The starting design was a 120-residue nanobody (VHH), modelled against a DUF2188 domain-containing protein from Pseudomonadota, with all three CDR loops resting on the target. The structures and the effects on binding described here were computed, so they are plausible estimates and not measurements.

Target sequence: MARAQYFVVHHQGQWKISFDGKHYGPYDTQKAAIKVAVETAHTSGKNGHDAQVLVQGTDSKFRTEWTYGNDPYPPKG

Starting design: QVQLQESGGGLVQPGGSLRLSCAASGSYFYLYNFGWYRQAPGKQREQVATITITGNTNYADSVKGRFTISRDNAKNTVYLQMNSLKPEDTAVYYCNAKFPLNTNPGDTSWGQGTQVTVSS

Predicted starting complex, target first:
């Protein structure tokens, strides 16, 4: 089972999503990037992938924001 | 990038039916939004139907009730079922794919098109 990981990062002064070794964006806000990442991760999970969204903190460490099968979709808000 | 190949066009009488296919190659088919567009001679390309990664569809008013877009993620194929065809449906039909993570609205993939001609 292939893992589908969507990393919300602050890269080169902009919010981006890292997926499969590529950066996508920019997004206007962290929240906007998370929204698109969760929608895309949810679709990956529906297609049989172990899917999650991770968000980069101010310490440059990633923390799990959303996991398919563990968190609701759409996210509560 | 996804690569797109349309097929199923041809000559058909008014009131007839055609089914267009768009075969996609490349990774992550299930993560693309797709659309069918058409362009008649001397006219701008216009949106006909779209289908999102979540399966939501949208149709131009001129085709509602007659055309149906669908996708088969197992076959990496998008379809346009065209019923009750009219002469004004005559055009080259193009398949289009957009990756939702890509924020540039002009950065999409197009097929080469398939001709649909509706004539007596």
């Amino acid at each position: 089972m292939a893992r589908a990981q969507y990393f919300v990062v602050h890269h080169q002064g902009q919010w981006k999503i890292s997926f499969d070794g590529k950066h996508y964006g920019p997004y206007d806000t962290q929240k906007a990037a998370i929204k698109v990442a969760v929608e895309t991760a949810h679709t990956s999970g529906k297609n049989g992938h172990d899917a999650q969204v991770l968000v980069q903190g101010t310490d440059s460490k990633f923390r799990t924001e959303w996991t398919y099968g563990n968190d609701p979709y759409p996210p509560k808000g | 990038q996804v690569q797109l190949q349309e097929s199923g066009g041809g000559l058909v009488q008014p009131g007839g039916s055609l089914r267009l296919s768009c075969a996609a190659s490349g990774s992550y088919f299930y993560l693309y939004n797709f659309g069918w567009y058409r362009q008649a001679p001397g006219k701008q390309r216009e949106q006909v139907a779209t289908i999102t990664i979540t399966g939501n569809t949208n149709y131009a008013d001129s085709v509602k009730g007659r055309f149906t877009i669908s996708r088969d993620n197992a076959k990496n194929t998008v379809y346009l079922q065209m019923n009750s065809l009219k002469p004004e449906d005559t055009a080259v039909y193009y398949c289009n794919a957009k990756f939702p993570l890509n924020t540039n609205p002009g950065d999409t993939s197009w097929g080469q098109g398939t001709q649909v001609t509706v004539s007596s």

Residues are numbered sequentially along each chain, without an antibody numbering scheme. In CDR3, the binder's L101 sat in a largely hydrophobic pocket formed by the target's strand residues Y6, I17, F19 and Y24 and helix residue T40, while its backbone hydrogen-bonded to target Y27. Nearby, binder F99 lay against target F19 and Y24. Binder T103 touched target G25 and Y27 and hydrogen-bonded to the G25 backbone.

In CDR1, Y28 met target F19 and D20, with a hydrogen bond to D20. Binder Y30 lay along target T43, S44, N47 and H49, hydrogen-bonding to H49, and binder L31 bridged target F19, T40 and T43. From CDR2, I53 leaned on target T43.

## Step 1: T54P/L101V

Introduced into the starting design, the first parent, T54P/L101V produced a large loss in predicted binding. The variant could not be placed reliably on the target. Binder T54 had only grazed target E39 and T43, whereas L101 had occupied the pocket. The shorter valine may have underfilled it, though proline could also have distorted CDR2.

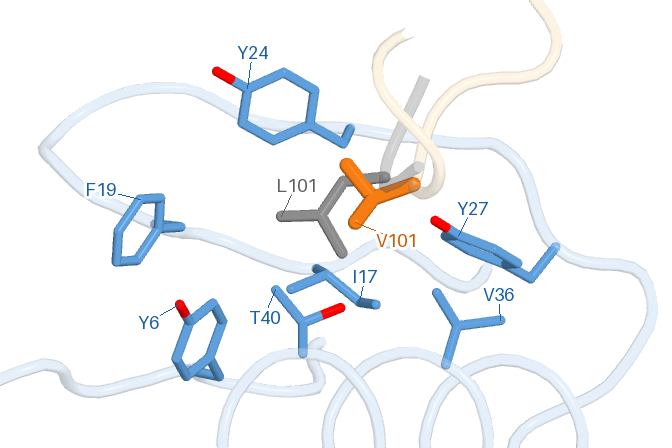
L101V overlaid on the parent's pose near target Y6, I17 and F19, with the old side chain gray, the new one orange and target residues blue. Dashes in these pictures mark polar contacts in a single prediction; the discussion ignores those that don't recur across predictions.

## Step 2: Y28H/L101V

Variant Y28H/L101V showed a steep drop in predicted affinity, again without a dependable pose. Histidine may have failed to reproduce the tyrosine's contacts with target F19 and D20. The recurrence of L101V cast suspicion on valine, but that mutation was never tested alone.

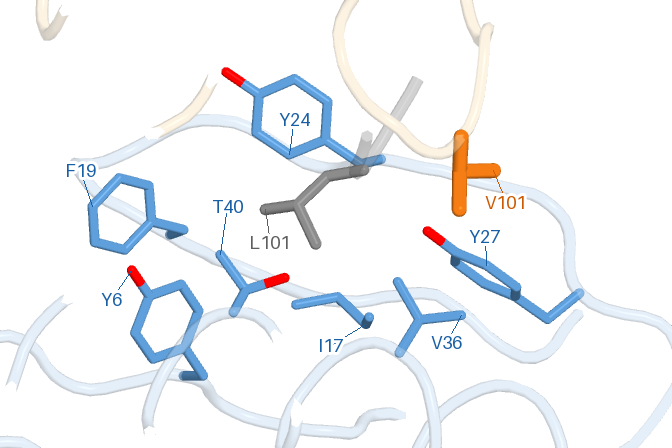
L101V overlaid on the parent's pose, among target I17, Y24 and T40.

## Step 3: T54N/L101F

Introducing T54N/L101F raised predicted binding, and this variant became the parent. F101 kept the leucine's pocket contacts and the backbone hydrogen bond to target Y27, and its larger ring plausibly suited the aromatic lining. N54 formed a hydrogen bond to target E39, which threonine had hardly reached, and binder N102 came to rest against target Y24. Either mutation, or both, could have supplied the gain.

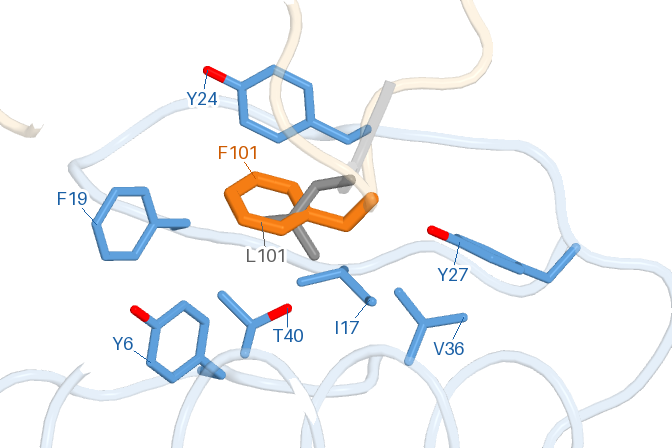
L101F among target Y6, I17, F19 and Y24.

## Step 4: L31Y

With L31Y, the binder ranked far below the parent in predicted binding. Leucine had rested against target F19, and the tyrosine variant had no well-defined placement. A rigid ring tipped with a hydroxyl was probably too bulky for this space between the target's strands and helix.

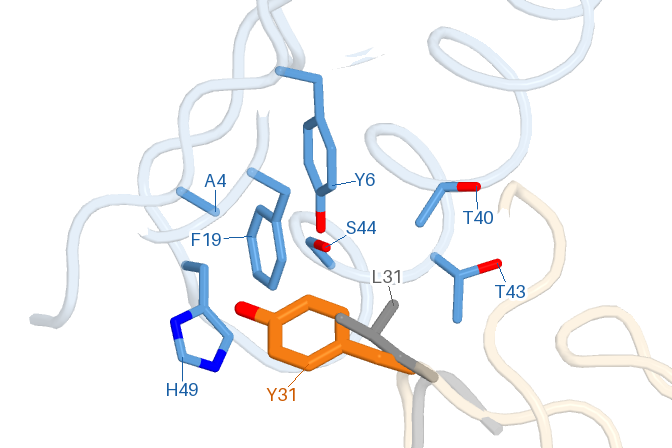
L31Y beside target Y6, F19 and T40.

## Step 5: Y30R

Against the parent, Y30R lost heavily on modelled binding. Tyrosine had lain along target S44, N47 and H49 and hydrogen-bonded to H49; with arginine, no trustworthy complex emerged. Arginine can also donate hydrogen bonds, so the loss suggested that this patch preferred a flat, neutral ring to a flexible, charged chain.

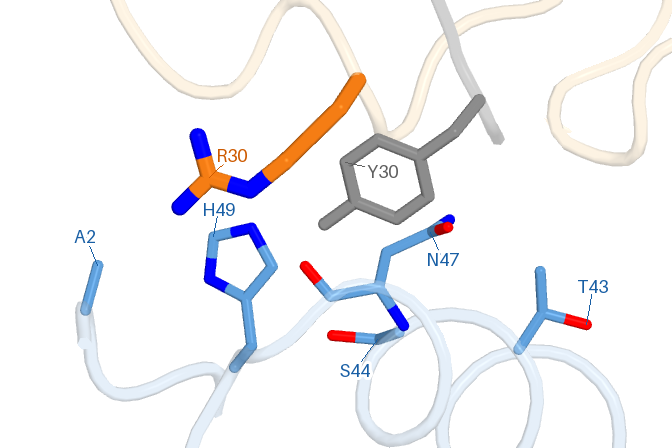
Y30R near target S44, N47 and H49.

## Step 6: P100V/N102V

The outcome of P100V/N102V was a gain in predicted binding, and both mutations were carried forward. Like the proline, V100 only brushed target Y27, V36 and T40, while V102 touched target Y24 less than asparagine had. Between them, however, binder F101 gained contact with target V36. The valines' own contacts did not explain the gain, but the pair may have let the loop seat F101 better.

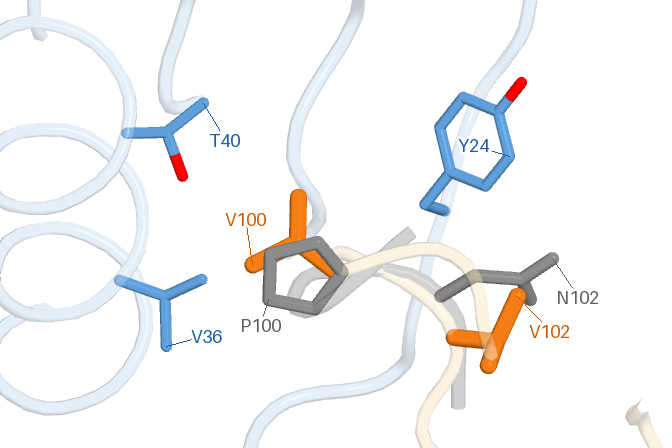
P100V/N102V with target Y24, V36 and T40.

## Step 7: Y30A/F99Y

Placed in the new parent, Y30A/F99Y produced a large loss in computed binding, leaving the pose uncertain. Alanine removed the ring and hydroxyl that had engaged the patch around target H49, while F99Y added a polar group where phenylalanine had met target F19 and Y24. Their effects could not be separated.

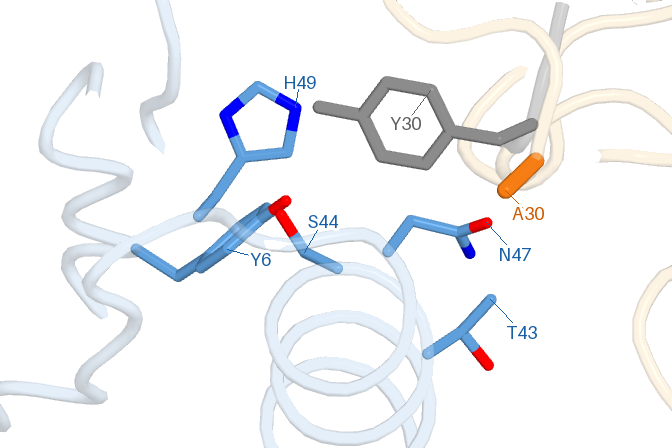
Y30A near target S44, N47 and H49.

## Step 8: I53P/F99I

Variant I53P/F99I had far lower predicted affinity than the parent. P53 barely reached target T43, where isoleucine had made firm contact, and I99 kept target Y24 but lost F19. Binder V100 gained contact with target T40, while F101 lost target V36. Packing had thinned in both CDR2 and CDR3, which probably outweighed the new contact.

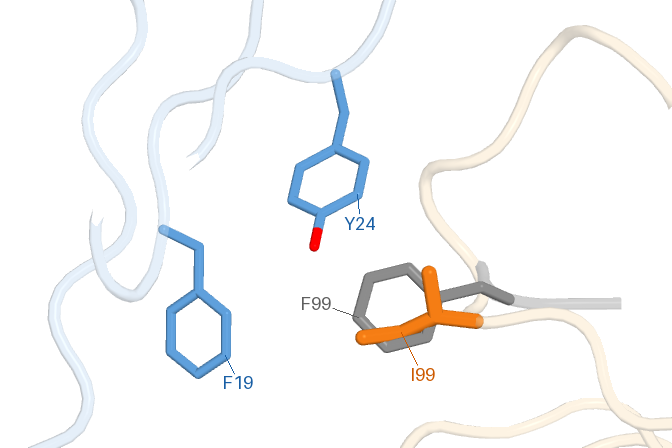
F99I beside target F19 and Y24.

## Step 9: F99Y/T103Y

Introducing F99Y/T103Y sharply lowered expected binding. Y99 held target Y24 but lost F19. Y103 lay against target G25 and P26, giving up the threonine's hydrogen bond to G25 and its contact with Y27. Binder F101 also lost its backbone hydrogen bond to target Y27, suggesting that one or both larger side chains had displaced CDR3.

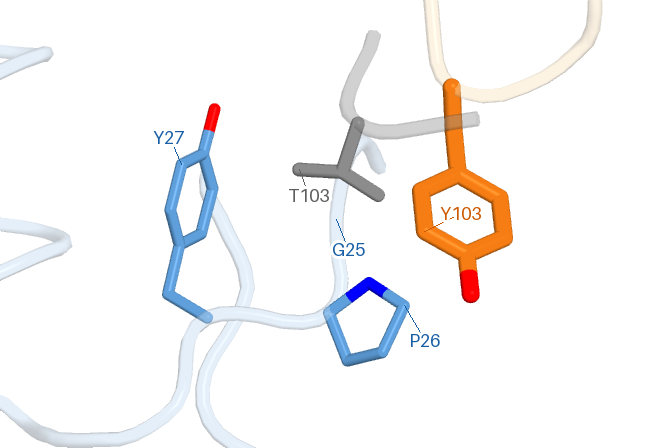
T103Y with target G25, P26 and Y27.

## Step 10: V100D

With V100D, the binder was predicted to fall far below the parent. Valine had only skimmed target Y27, V36 and T40, and aspartate made no lasting contact. Elsewhere, binder F101 lost target Y6, and hydrogen bonds disappeared between binder N54 and target T43 and between framework N73 and target N47. A charge beside this largely nonpolar surface is costly to strip of water and may have shifted the whole binder.

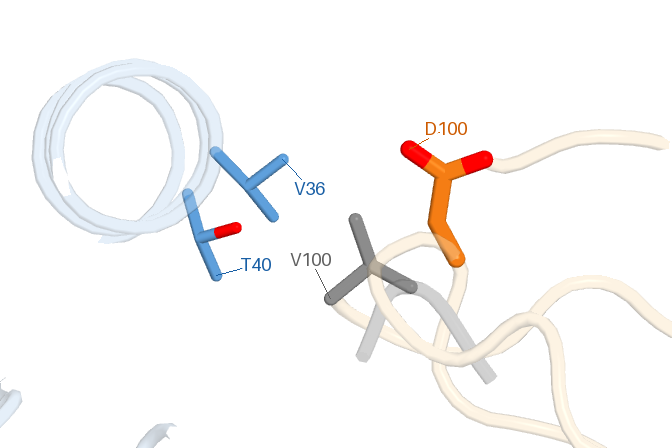
V100D near target V36 and T40.

## Step 11: L31K/F101I

Against the parent, L31K/F101I lost by a wide margin on predicted binding, and no reliable pose was found. Lysine brought a charge to where leucine had met target F19 and T40, and isoleucine replaced the ring in the pocket with a smaller, branched side chain. Either could have disrupted the hydrophobic centre of the interface.

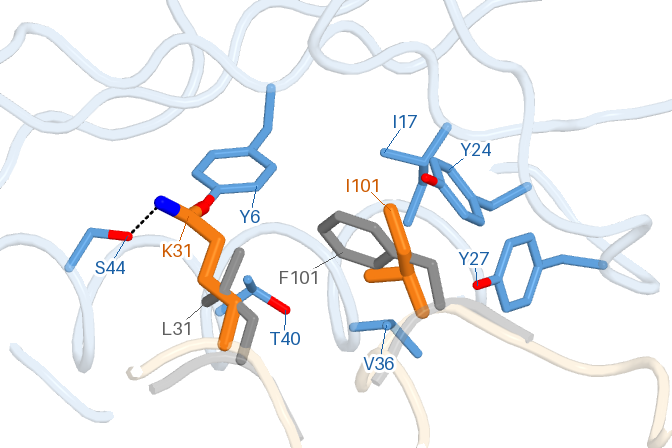
L31K/F101I among target Y6, I17, Y24 and T40.

## Step 12: L31M

The outcome of L31M was a gain in modelled binding, making this variant the parent. Methionine kept target F19 and T40 and also reached Y6. Binder I53 and N54 now rested against target E39, and binder V100 against target T40. A long, flexible, nonpolar chain apparently fitted a space that had not accommodated tyrosine.

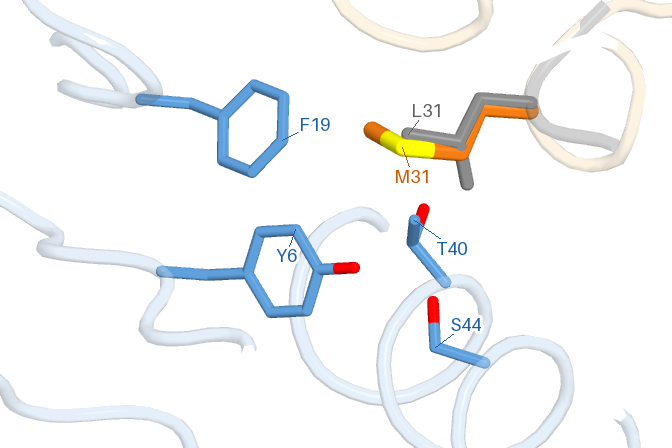
L31M with target Y6, F19 and T40.

## Step 13: F101L/T103I

Introduced into this parent, F101L/T103I produced a large predicted loss in binding. L101 retained most pocket contacts and its backbone hydrogen bond but no longer reached target V36. I103 lay along target G25, P26 and Y27, yet it had no hydroxyl, and the hydrogen bond to G25 was gone. Both changes may have contributed.

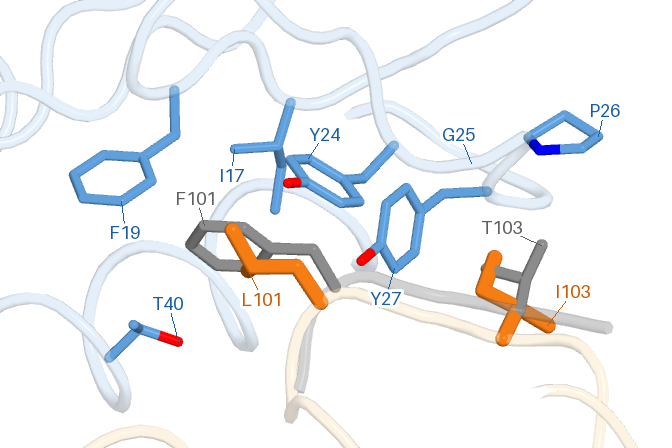
F101L/T103I with target F19, Y24, G25 and Y27.

## Step 14: T103W

Variant T103W showed a large fall in predicted affinity. Tryptophan touched target P26 and hydrogen-bonded to its backbone, but gave up the threonine's contacts with target G25 and Y27, including the bond to G25. This single mutation suggested that a small residue held close to the target loop was worth more than a large one bonded farther along it.

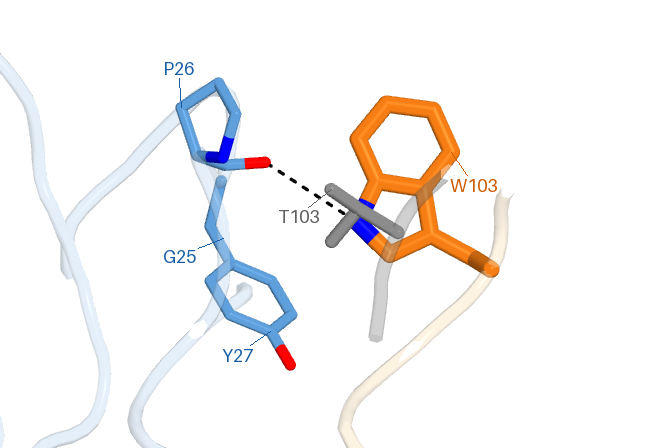
T103W beside target G25, P26 and Y27.

## Step 15: N54K/F101E

Introducing N54K/F101E greatly lowered computed binding and left no credible placement. Glutamate put a negative charge at the position that had filled the hydrophobic pocket, a likely penalty. Lysine might in principle have paired with target E39, but it replaced an asparagine already hydrogen-bonded to target E39 and T43, so it too may have cost something.

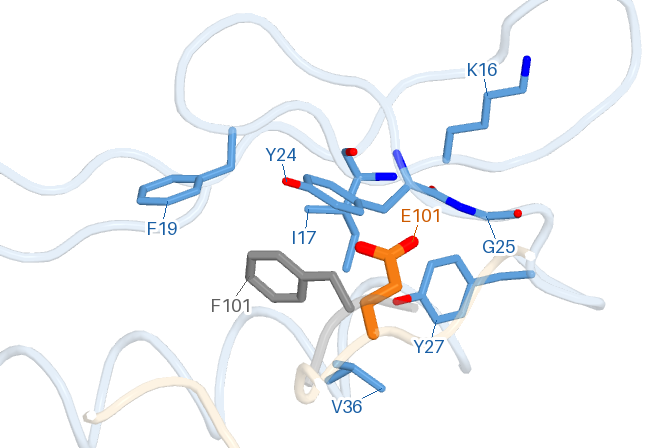
F101E overlaid on the parent's pose, near target I17, F19 and Y24.

## Step 16: V102P/T103I

With V102P/T103I, the binder ranked far beneath the parent in the predictions, and its position was unresolved. In the parent, V102 lay against target Y24. Proline could have bent the backbone immediately after F101, while isoleucine again removed the hydroxyl suited to bonding with target G25.

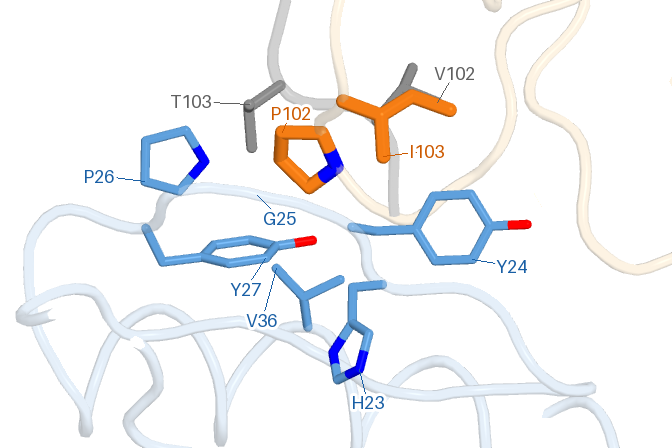
V102P/T103I overlaid on the parent's pose, along target Y24, G25 and Y27.

## Step 17: F101R/T103H

Against the parent, F101R/T103H lost badly on expected binding. The modelled complex was too uncertain for its contacts to be read. Arginine probably suited the nonpolar pocket no better than glutamate, and histidine may have been too large beside target G25, although neither charged residue was tested alone.

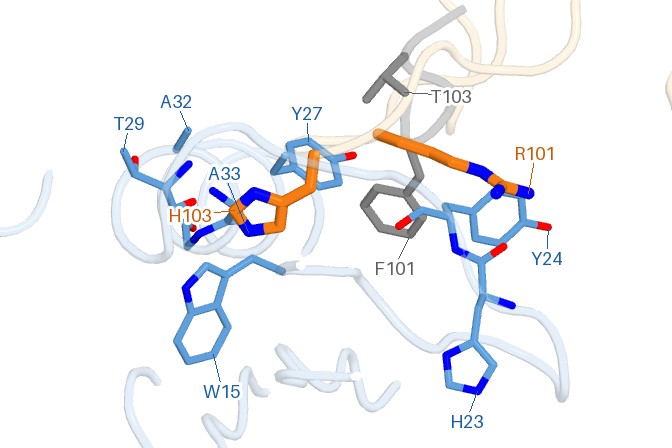
F101R/T103H overlaid on the parent's pose, near target H23, Y24 and Y27.

## Step 18: F101L

The outcome of F101L alone was a large loss of predicted binding. Leucine still met target Y6, I17, F19, Y24 and T40 and kept the backbone hydrogen bond to Y27, losing only V36. So large an effect suggested that the ring's volume and aromatic packing mattered as well. It supported a role for L101F in step 3 and meant that F101L could have explained the loss in step 13.

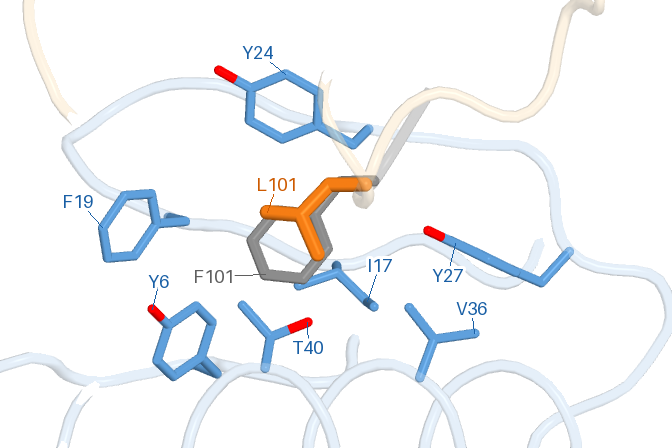
F101L among target Y6, F19, Y24 and V36.

## Step 19: F99N/T103S

Brought into the parent, F99N/T103S produced a severe loss in modelled binding, with no convincing pose. Asparagine removed the ring that had covered target F19 and Y24. Serine kept a hydroxyl but lacked the threonine's methyl group. F99N was chemically the more drastic mutation, but its share of the loss was not isolated.

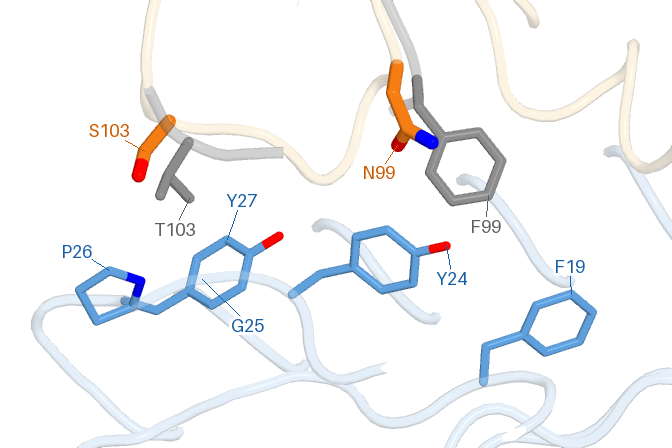
F99N/T103S with target F19, Y24, G25 and Y27.

## The final design and the target's preferences

The best design was the variant from step 12, which carried L31M/T54N/P100V/L101F/N102V. Its predicted binding was far better than that of the starting design, and its interface was modelled with confidence.

Final design: QVQLQESGGGLVQPGGSLRLSCAASGSYFYMYNFGWYRQAPGKQREQVATITINGNTNYADSVKGRFTISRDNAKNTVYLQMNSLKPEDTAVYYCNAKFVFVTNPGDTSWGQGTQVTVSS

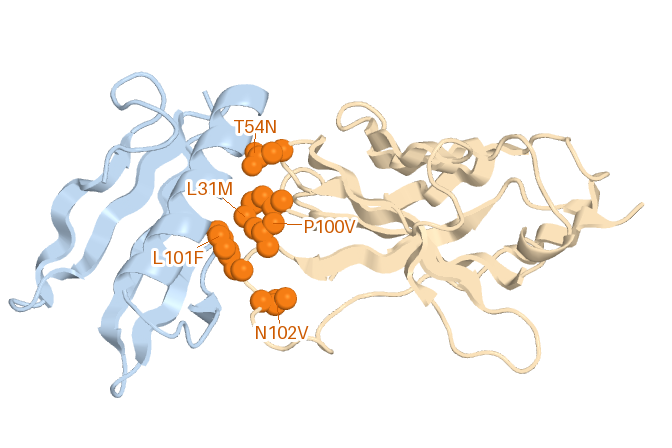
The whole final complex, with the target pale blue, the binder pale orange and the side chains that differ from the start as orange spheres.

The predictions favored a hydrophobic centre built around binder position 101. Phenylalanine there filled the pocket of target Y6, I17, F19, Y24, V36 and T40, with its backbone bonded to Y27, and even leucine was much poorer. At binder position 31, flexible methionine did better than leucine, while tyrosine did far worse. F99 covered target F19 and Y24, and every variant replacing it lost, though each carried a second mutation. Valines at 100 and 102 were favored as a pair.

Around that centre, the predictions favored neutral hydrogen-bonding residues: a small T103 against the target's G25 backbone, and an aromatic Y30 against target H49. Binder N54 at target E39 and T43, and binder Y28 at target D20, fitted the same pattern, on the weaker evidence of paired mutations.

The changes to avoid were new charges at the interface, bulky rings at 31 or 103, and smaller side chains at 101. Variants with new prolines in CDR2 or CDR3 also fared poorly, always alongside another mutation. Light contact did not make a position free to change: V100 had scarcely touched the target when aspartate was tried there, yet predicted binding fell sharply.